Design review of a minibinder against a DUF424 family protein

The starting design was a 91-residue minibinder that rested its third and fourth helices, and the loop joining them, against a DUF424 family protein from a Candidatus Woesearchaeota archaeon. Every structure and every effect described here came from computing and comparing predicted complexes, and none was measured.

Target sequence: MFYYKIHESHAGYLIAACDKSICGKTLKSKGLEFHVNPRFYKDKTASPTQMKKLLQIASSANLIGKDVVQLAVDLGLIDKENVIKIQGIPHAQVVVVQL

Starting binder sequence: SRREILKIEIETIKLVIELAEKRGILPMSDDKKIEISKKELNDIIRKVRKKLPGIDPKIIDAVVKQRAEPYRLMFLNVLKLNLIGLKKMLQ

The two are predicted to dock like this:
């Protein structure tokens, strides 16, 4: 299960999603500090099936957590070589640009 | 191409981060958003065009407009992490 928040813009939807277990934590790695801020990531919950549907309509997505990032990799939305880690926790973004 | 879009996005997010830091927005602040005026958006477009003269200006305009507006919905630390990720995608 995941937390997510939809951020609406004129350009479409930005989906911020995280694994439930890390929401609210501050992650630290080699001069990098990242707060998994509930105000950015936490509004609703989603199952893996629901998250798949959300990511398919997003104009962009910001994903943090082992399970939510793996879901996006499995869906072919993220190349695993492009995943970055903070304190061992994967982060990735999905970018869709329509020209 | 996808590489051109990534280059434009990287330059765009750099300029948005720069704008936020100039305003004194802190990475951990959850009560400040990076609002971008129409004038600031046009300035970003102009700067990206200068930085990437080999890319069609119409493509630059479209990508910057699509990408800069959602950045106002992100906190500064999210933007900085995204920049690191975008640079990795370009490699």
């Amino acid at each position: 299960m995941f937390y997510y928040k939809i951020h609406e813009s004129h350009a479409g939807y930005l989906i911020a999603a995280c694994d439930k277990s890390i929401c609210g934590k501050t992650l630290k790695s080699k001069g990098l500090e990242f707060h998994v801020n509930p105000r950015f990531y936490k509004d609703k919950t989603a199952s893996p099936t629901q998250m798949k549907k959300l990511l398919q309509i997003a104009s962009s997505a910001n994903l943090i957590g082992k399970d939510v990032v793996q879901l996006a990799v499995d869906l072919g939305l993220i190349d695993k070589e492009n995943v970055i880690k903070i304190q061992g926790i994967p982060h990735a973004q999905v970018v869709v640009v329509q020209l | 191409s996808r590489r051109e879009i990534l280059k434009i996005e990287i330059e765009t997010i750099k300029l948005v981060i720069e704008l936020a830091e100039k305003r004194g927005i802190l990475p951990m602040s959850d009560d400040k958003k990076i609002e971008i005026s129409k004038k600031e958006l046009n300035d970003i477009i102009r700067k990206v065009r200068k930085k990437l003269p080999g890319i069609d200006p119409k493509i630059i305009d479209a990508v910057v407009k699509q990408r800069a507006e959602p950045y106002r919905l992100m906190f500064l630390n999210v933007l900085k992490l995204n920049l690191i990720g975008l640079k990795k995608m370009l490699q």

Binder helix 3 lay against target Ser9 to Ala11 and Val95, Val97 and Gln98. Binder Met74, Phe75 and Val78 gathered around target Phe40, and helix 4 continued across target Phe34, Ile84 and Gln93. From an earlier loop, binder Asp30 formed a salt bridge with target Arg39. This design was the first lead, and each variant was made from, and compared with, the current lead.

Arg67Asp + Met89Phe was predicted to bind far more weakly. Binder Arg67 had lain against target Val95 and Val97, and Met89 against target Asn82. The variant could not be placed reliably. A short, charged aspartate may cover valines poorly, but the two substitutions were not separated.

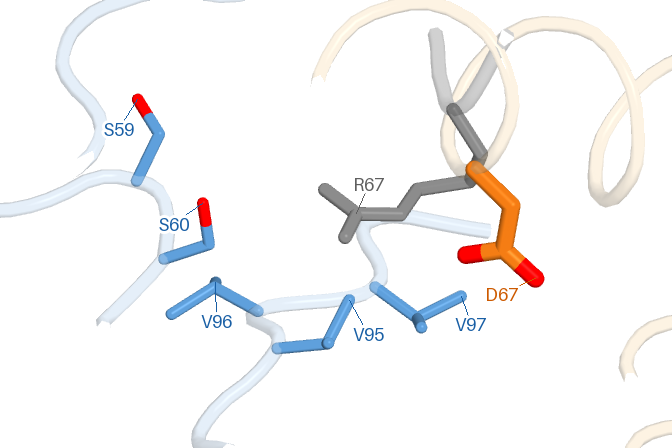
Arg67Asp near target Ser60, Val95 and Val97, with the old side chain gray, the new one orange and target residues blue. The close-ups each come from a single predicted structure, whose polar contacts are dashed; the text goes by what most predictions agree on, which may be fewer bonds.

Val78Tyr + Lys88Gln was expected to reduce affinity sharply. Binder Val78 had sat against target Phe34 and Phe40, while Lys88 had hydrogen-bonded to the backbone of target Val83. No dependable complex emerged, so crowding by the much larger tyrosine was only a possible explanation.

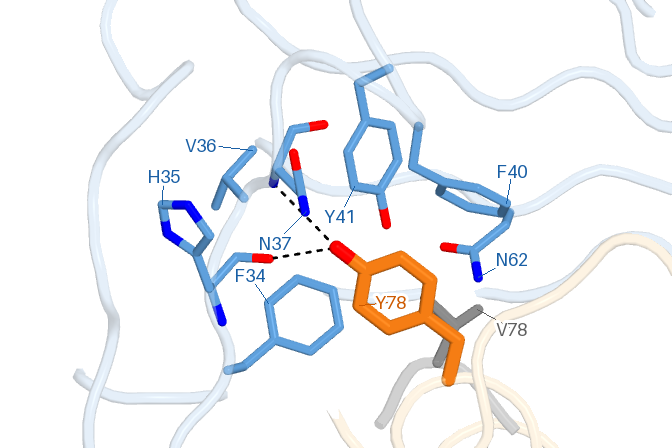
Val78Tyr with target Phe34, Phe40, Tyr41 and Asn62.

Glu69Lys + Val78Ile was expected to hurt binding, and its position on the target was uncertain. It reversed a charge beside target Ser9 and His10 and added bulk beside target Phe34 and Phe40. This variant alone could not show which mattered.

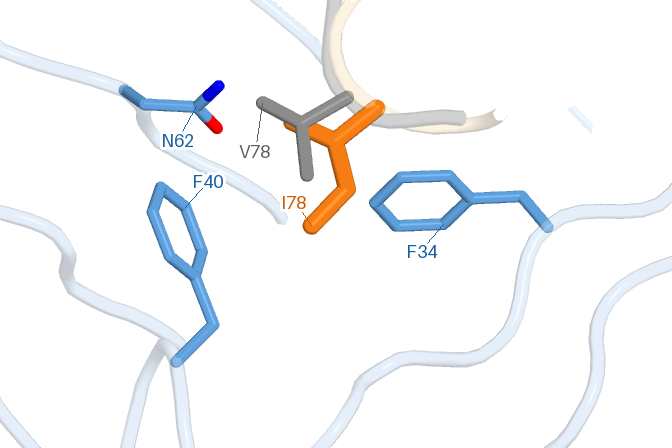
Val78Ile with target Phe34, Phe40 and Asn62.

Val78Ile + Leu81Trp was predicted to bind far more tightly and became the current lead. Binder Ile78 kept both phenylalanine contacts. Trp81 retained the leucine's contacts with target Phe34, Ile84 and Ile86, left His91, reached Ser29, Lys30 and Leu32, and hydrogen-bonded to the Glu33 backbone. The broad indole ring, with its NH donor, probably suited this largely nonpolar patch beside a strand. Since isoleucine was acceptable here, Glu69Lys became the likelier cause of the previous setback.

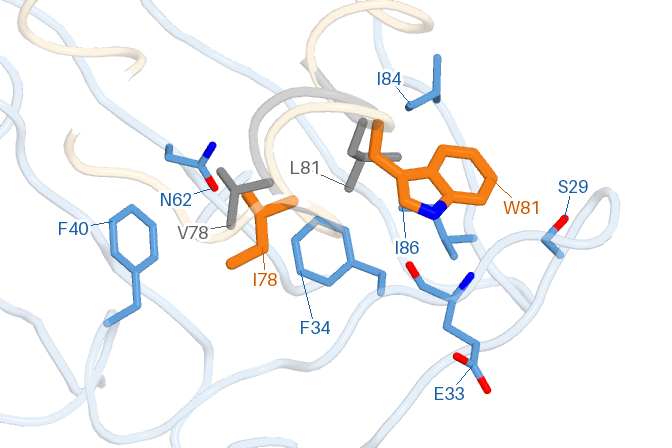
Leu81Trp and Val78Ile with target Ser29, Glu33, Phe34, Phe40, Ile84 and Ile86.

With Ile5Lys + Glu69Ala, predicted affinity fell steeply. Binder position 5 traded target Val97 for Val95 and Val96. Binder Ala69 only grazed target Ser9 and lacked the glutamate's hydrogen bonds to the target backbone at His10 and Ala11, while binder Gln66 lost its hold on target Val97 and Gln98. Losing these polar anchors may have outweighed new packing by binder Tyr71.

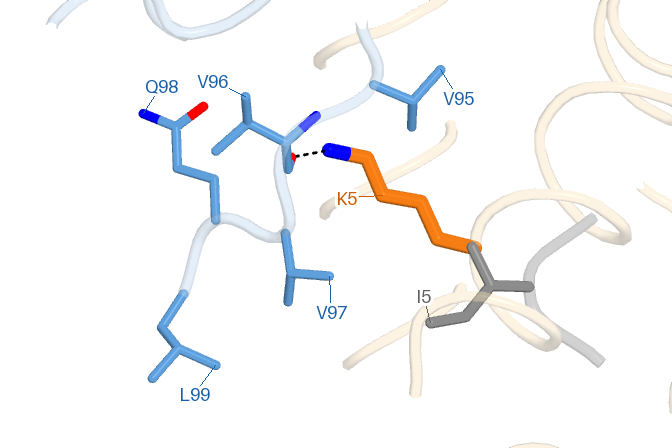
Ile5Lys with target Val95 through Leu99.

Leu86Tyr + Lys88Pro was expected to hurt badly and gave no trustworthy arrangement. Binder Leu86 had only brushed target Gln93, whereas Lys88 had rested on target Asn82 and Ile84. Proline lacks the backbone NH that a helix relies on and may have distorted helix 4.

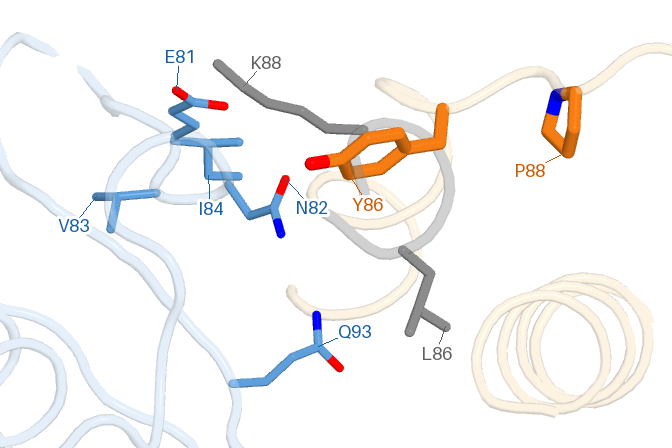
Leu86Tyr and Lys88Pro laid onto the earlier design's pose, with target Asn82, Ile84 and Gln93.

Ala62Leu + Phe75Asn was predicted to bind much more weakly. Binder Leu62 gained packing against target Leu99. However, Phe75 had covered target Asn37, Arg39 and Phe40, and the asparagine kept only a faint contact with Asn37. Removing nonpolar cover from target Phe40 was a plausible cost.

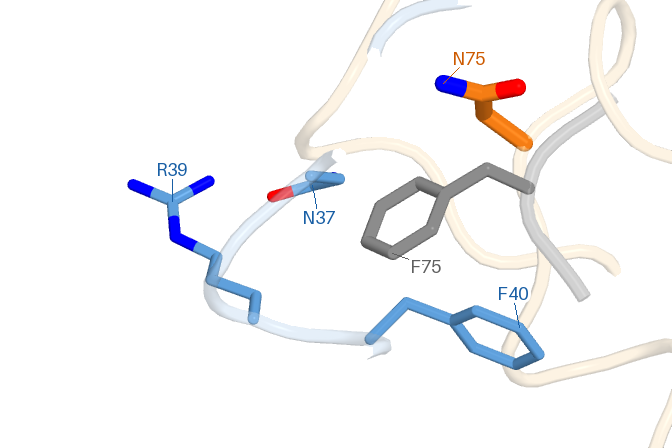
Phe75Asn with target Asn37, Arg39 and Phe40.

Pro70Leu + Asn77Asp was expected to enhance affinity, and both substitutions were carried forward. Binder position 70 still touched target Ala11, and position 77 still bonded to the backbone of target His35, so the direct contacts did not explain the gain. Replacing a proline may have steadied helix 3. Elsewhere, binder Asp30 regained packing against target Arg39.

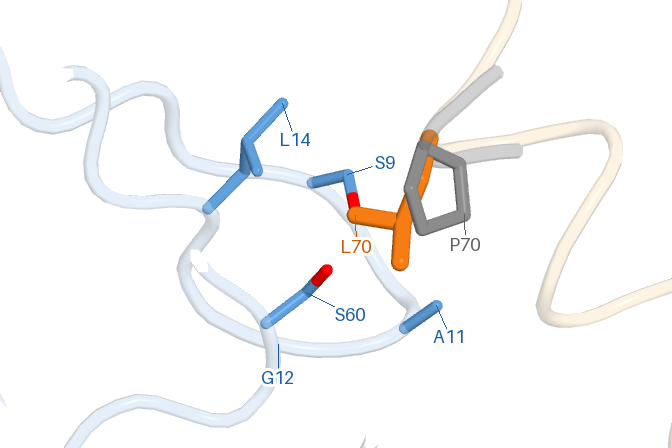
Pro70Leu with target Ser9, Ala11, Leu14 and Ser60.

For Ile78Leu + Met89His, the prediction was weaker binding. Binder Leu78 added target Asn62 to the two phenylalanine contacts, and His89 added a hydrogen bond to target Asn82. The cost may have arisen elsewhere, since hydrogen bonds disappeared from binder Asp30 to target Asn37 and from binder Gln66 to the backbone of target Gln98.

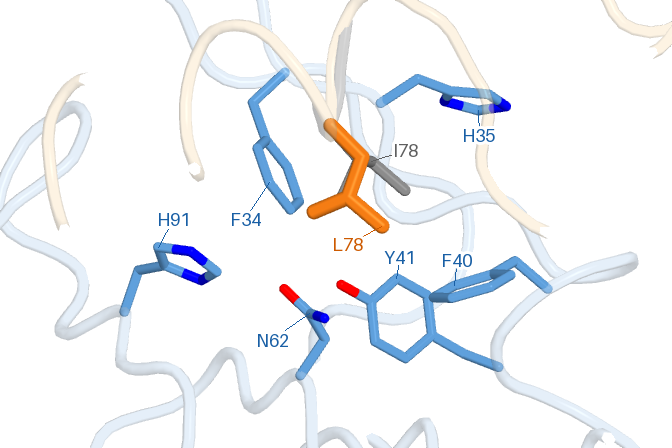
Ile78Leu with target Phe34, Phe40, Tyr41 and Asn62.

Met74Arg + Phe75Tyr was expected to reduce affinity. Both binder positions kept their partners, target Leu14 and Phe40 for 74 and target Asn37 and Phe40 for 75, and Arg74 added a hydrogen bond to target Ser60. A charge among nonpolar side chains may have cost more than that bond returned. Binder Gln66 again lost its bond to target Gln98.

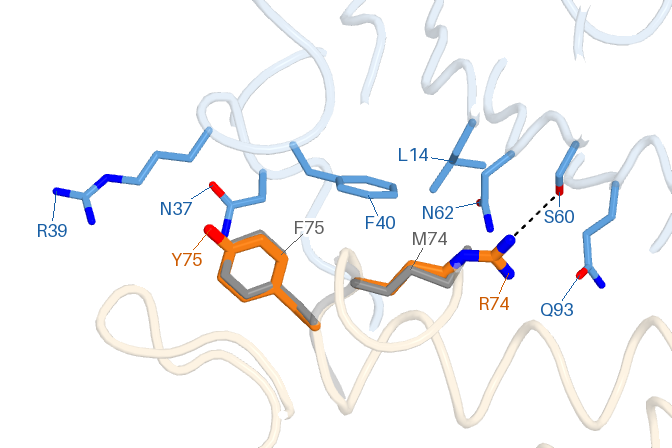
Met74Arg and Phe75Tyr with target Leu14, Asn37, Phe40 and Ser60.

Leu73Val + Lys80Pro was predicted to weaken binding greatly. Binder Val73 lost the leucine's packing against target His7. Position 80, previously just grazing target Leu32, now met target Phe34 and Phe40, while binder Met28 and Asp30 lost contacts. This suggested a rearranged interface, perhaps caused by proline within helix 4.

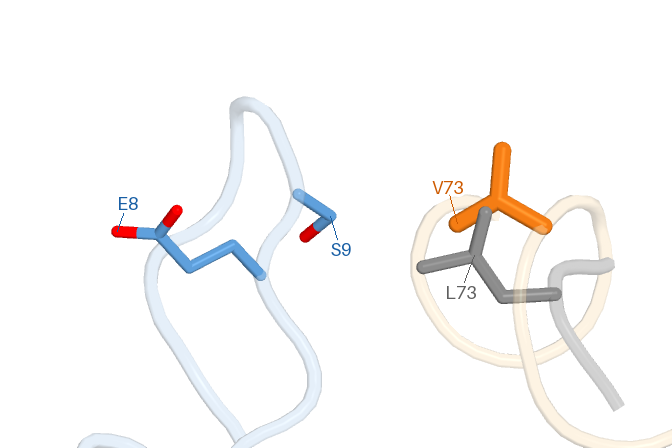
Leu73Val with target Glu8 and Ser9, the old binder laid onto the new pose.

Gln66Arg + Asp77Gln was expected to hurt considerably. Binder Arg66 stayed against target Ala11 but lacked the bond to the backbone of target Gln98. Binder Gln77 kept the bond to target His35 and added packing on target Phe34 and His35, while binder Ile78 lost touch with Phe34. The longer side chains may have displaced more useful contacts.

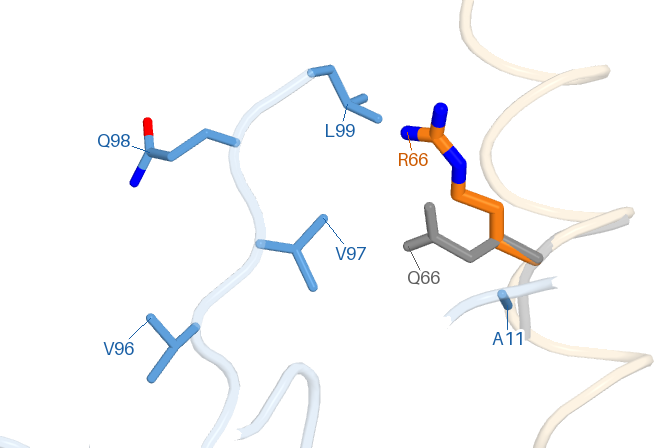
Gln66Arg with target Ala11, Val97 and Gln98.

Glu69Asp + Leu70Ile was predicted to bind more tightly and took over as the current lead. Where binder Glu69 had leaned on target Ser9 and Ala11, Asp69 met Ser9 and hydrogen-bonded to both the backbone and side chain of target His10. Binder position 70 moved from target Ala11 to Leu14 and Ser60, and the salt bridge to target Arg39 returned. The shorter acid seemed to fit the target loop well, though either substitution could have supplied the gain.

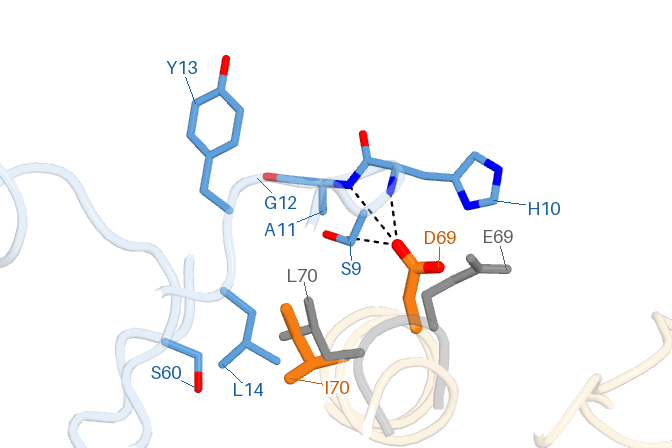
Glu69Asp and Leu70Ile with target Ser9, His10, Ala11, Leu14 and Ser60.

Met28Val + Arg72Lys + Ile84Phe + Leu86Lys was expected to reduce affinity severely. Binder Met28, Ile84 and Leu86 had contacted target His35, Ile84 and Gln93 respectively, while Arg72 had only skimmed target Glu8 to His10. Without a credible complex, the loss could not be traced to any one substitution.

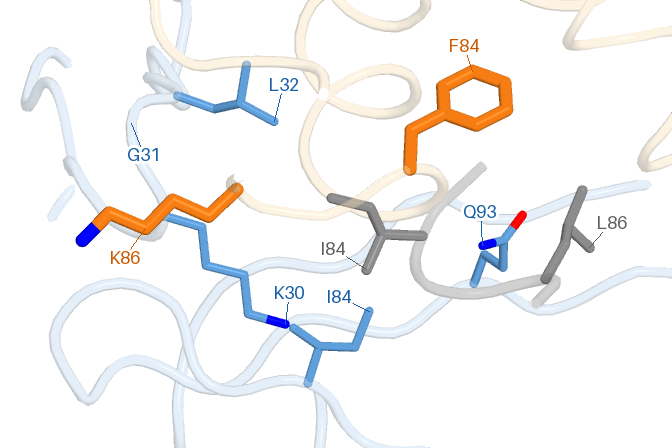
Leu86Lys and Ile84Phe laid onto the earlier design's pose, with target Leu32, Ile84 and Gln93.

Phe75Tyr + Asp77Asn left predicted affinity about unchanged and was not kept. Binder position 75 still met target Asn37 and Phe40, and 77 still bonded to the backbone of target His35. This tolerance suggested that Met74Arg had been the harmful partner of Phe75Tyr earlier, and Pro70Leu the helpful partner of Asn77Asp.

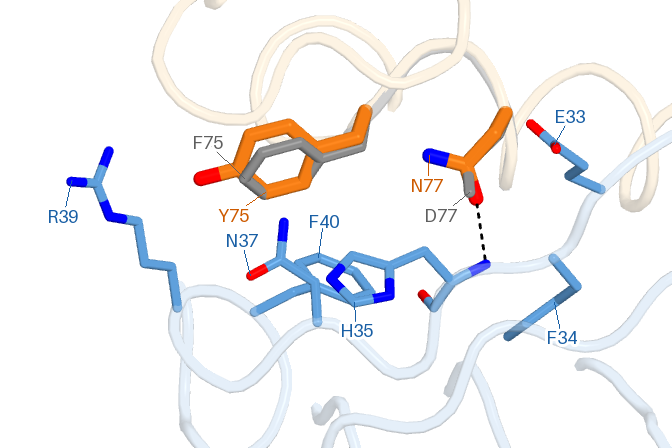
Phe75Tyr and Asp77Asn with target His35, Asn37 and Phe40.

Glu9Val + Lys32Phe + Met74Ile + Phe75Pro was expected to help, and all four entered the current lead. Binder Phe32 settled against target Arg39 and Phe40, where the lysine had made no lasting contact. Binder Ile74 kept target Leu14 and Phe40, Pro75 kept target Phe40 but left Asn37, and binder Val9 remained peripheral. Binder Lys33 gained a hydrogen bond to target His7, although the salt bridge to target Arg39 was lost. The new aromatic ring may have compensated for the one removed, with proline offering a nonpolar surface suited to a loop.

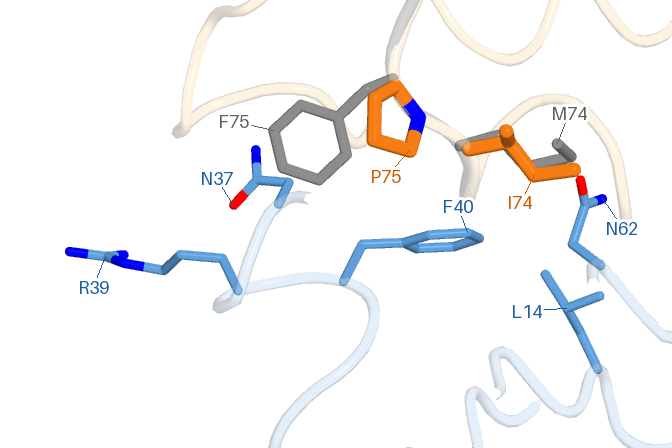
Met74Ile and Phe75Pro with target Leu14, Asn37, Arg39 and Phe40.

Lys33Ala + Val63Ile was predicted to bind about as tightly as the current lead, which stayed in place. Binder Ala33 gave up the bond to target His7, Ile63 reached target Leu99 as well as Val97, and the salt bridge to target Arg39 reappeared. These changes were either minor or offset one another.

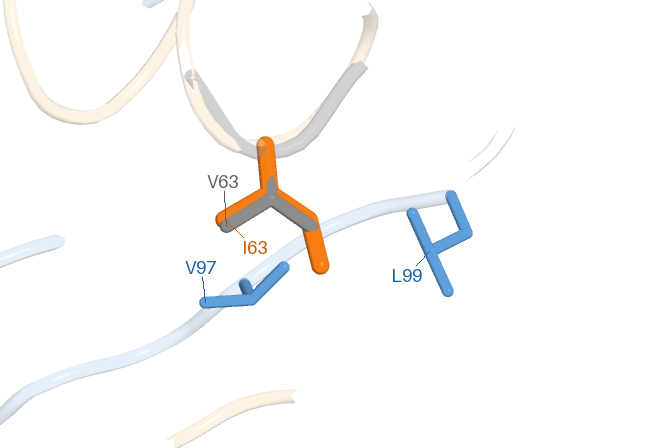
Val63Ile with target Val97 and Leu99.

Arg67Trp + Asp77Tyr + Gly85His + Leu86Asn was expected to lower affinity. Binder Trp67 kept target Val95 but replaced a hydrogen bond to target Ser60 with packing. Binder Tyr77 added a bond to target Asn37, and His85 and Asn86 both bonded to target Gln93. Meanwhile binder Val63 and Gln66 let go of target Val97 and Gln98, so the additions along helix 4 apparently did not repay the losses along helix 3.

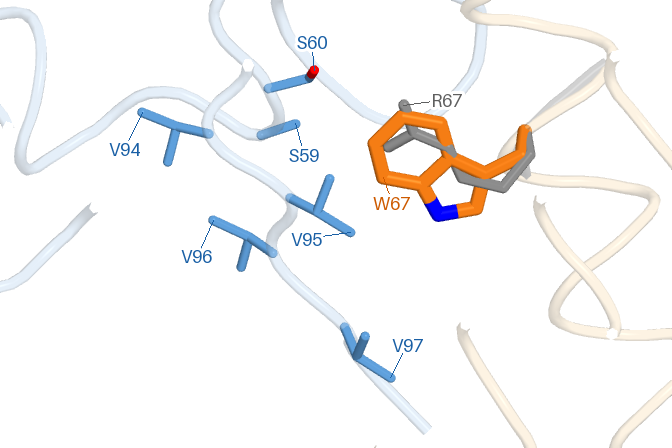
Arg67Trp with target Ser60, Val95 and Val97.

The best design overall was therefore the lead carrying Glu9Val + Lys32Phe + Glu69Asp + Pro70Ile + Met74Ile + Phe75Pro + Asn77Asp + Val78Ile + Leu81Trp. It was predicted to bind far more tightly than the starting design, with a confidently modelled interface.

Final binder sequence: SRREILKIVIETIKLVIELAEKRGILPMSDDFKIEISKKELNDIIRKVRKKLPGIDPKIIDAVVKQRADIYRLIPLDILKWNLIGLKKMLQ

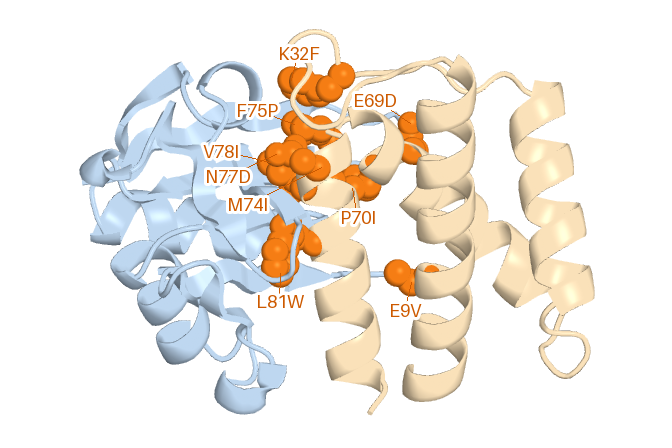
The whole final complex, with the target pale blue, the binder pale orange and side chains that differ from the start as orange spheres.

The predictions favored a nonpolar center over target Leu14, Phe34, Phe40, Ile84 and Ile86, although substitutions always came in groups and individual preferences were inferred. On the binder, that meant tryptophan at 81, isoleucines at 70, 74 and 78, and nonpolar cover for target Phe40, either from an aromatic at 75 or from Pro75 together with Phe32.

Around that center, they favored hydrogen bonds to the target backbone: binder Gln66 to target Gln98, Asp69 to target His10, and aspartate or asparagine at 77 to target His35. Every variant seen to lose the Gln66 bond was predicted to bind more weakly, whereas the salt bridge to target Arg39 appeared dispensable. Binder Arg67, Leu86 and Lys88 were never replaced in an improved variant, and binder Asn82, bonded to target Asn62, His91 and Gln93, went untested.

The predictions argued against proline inside binder helix 4, a charge at 74, a small polar residue at 75, tyrosine or leucine at 78, and removal of the acid at 69. They also disfavored extra contacts that came at the expense of the anchors on helix 3.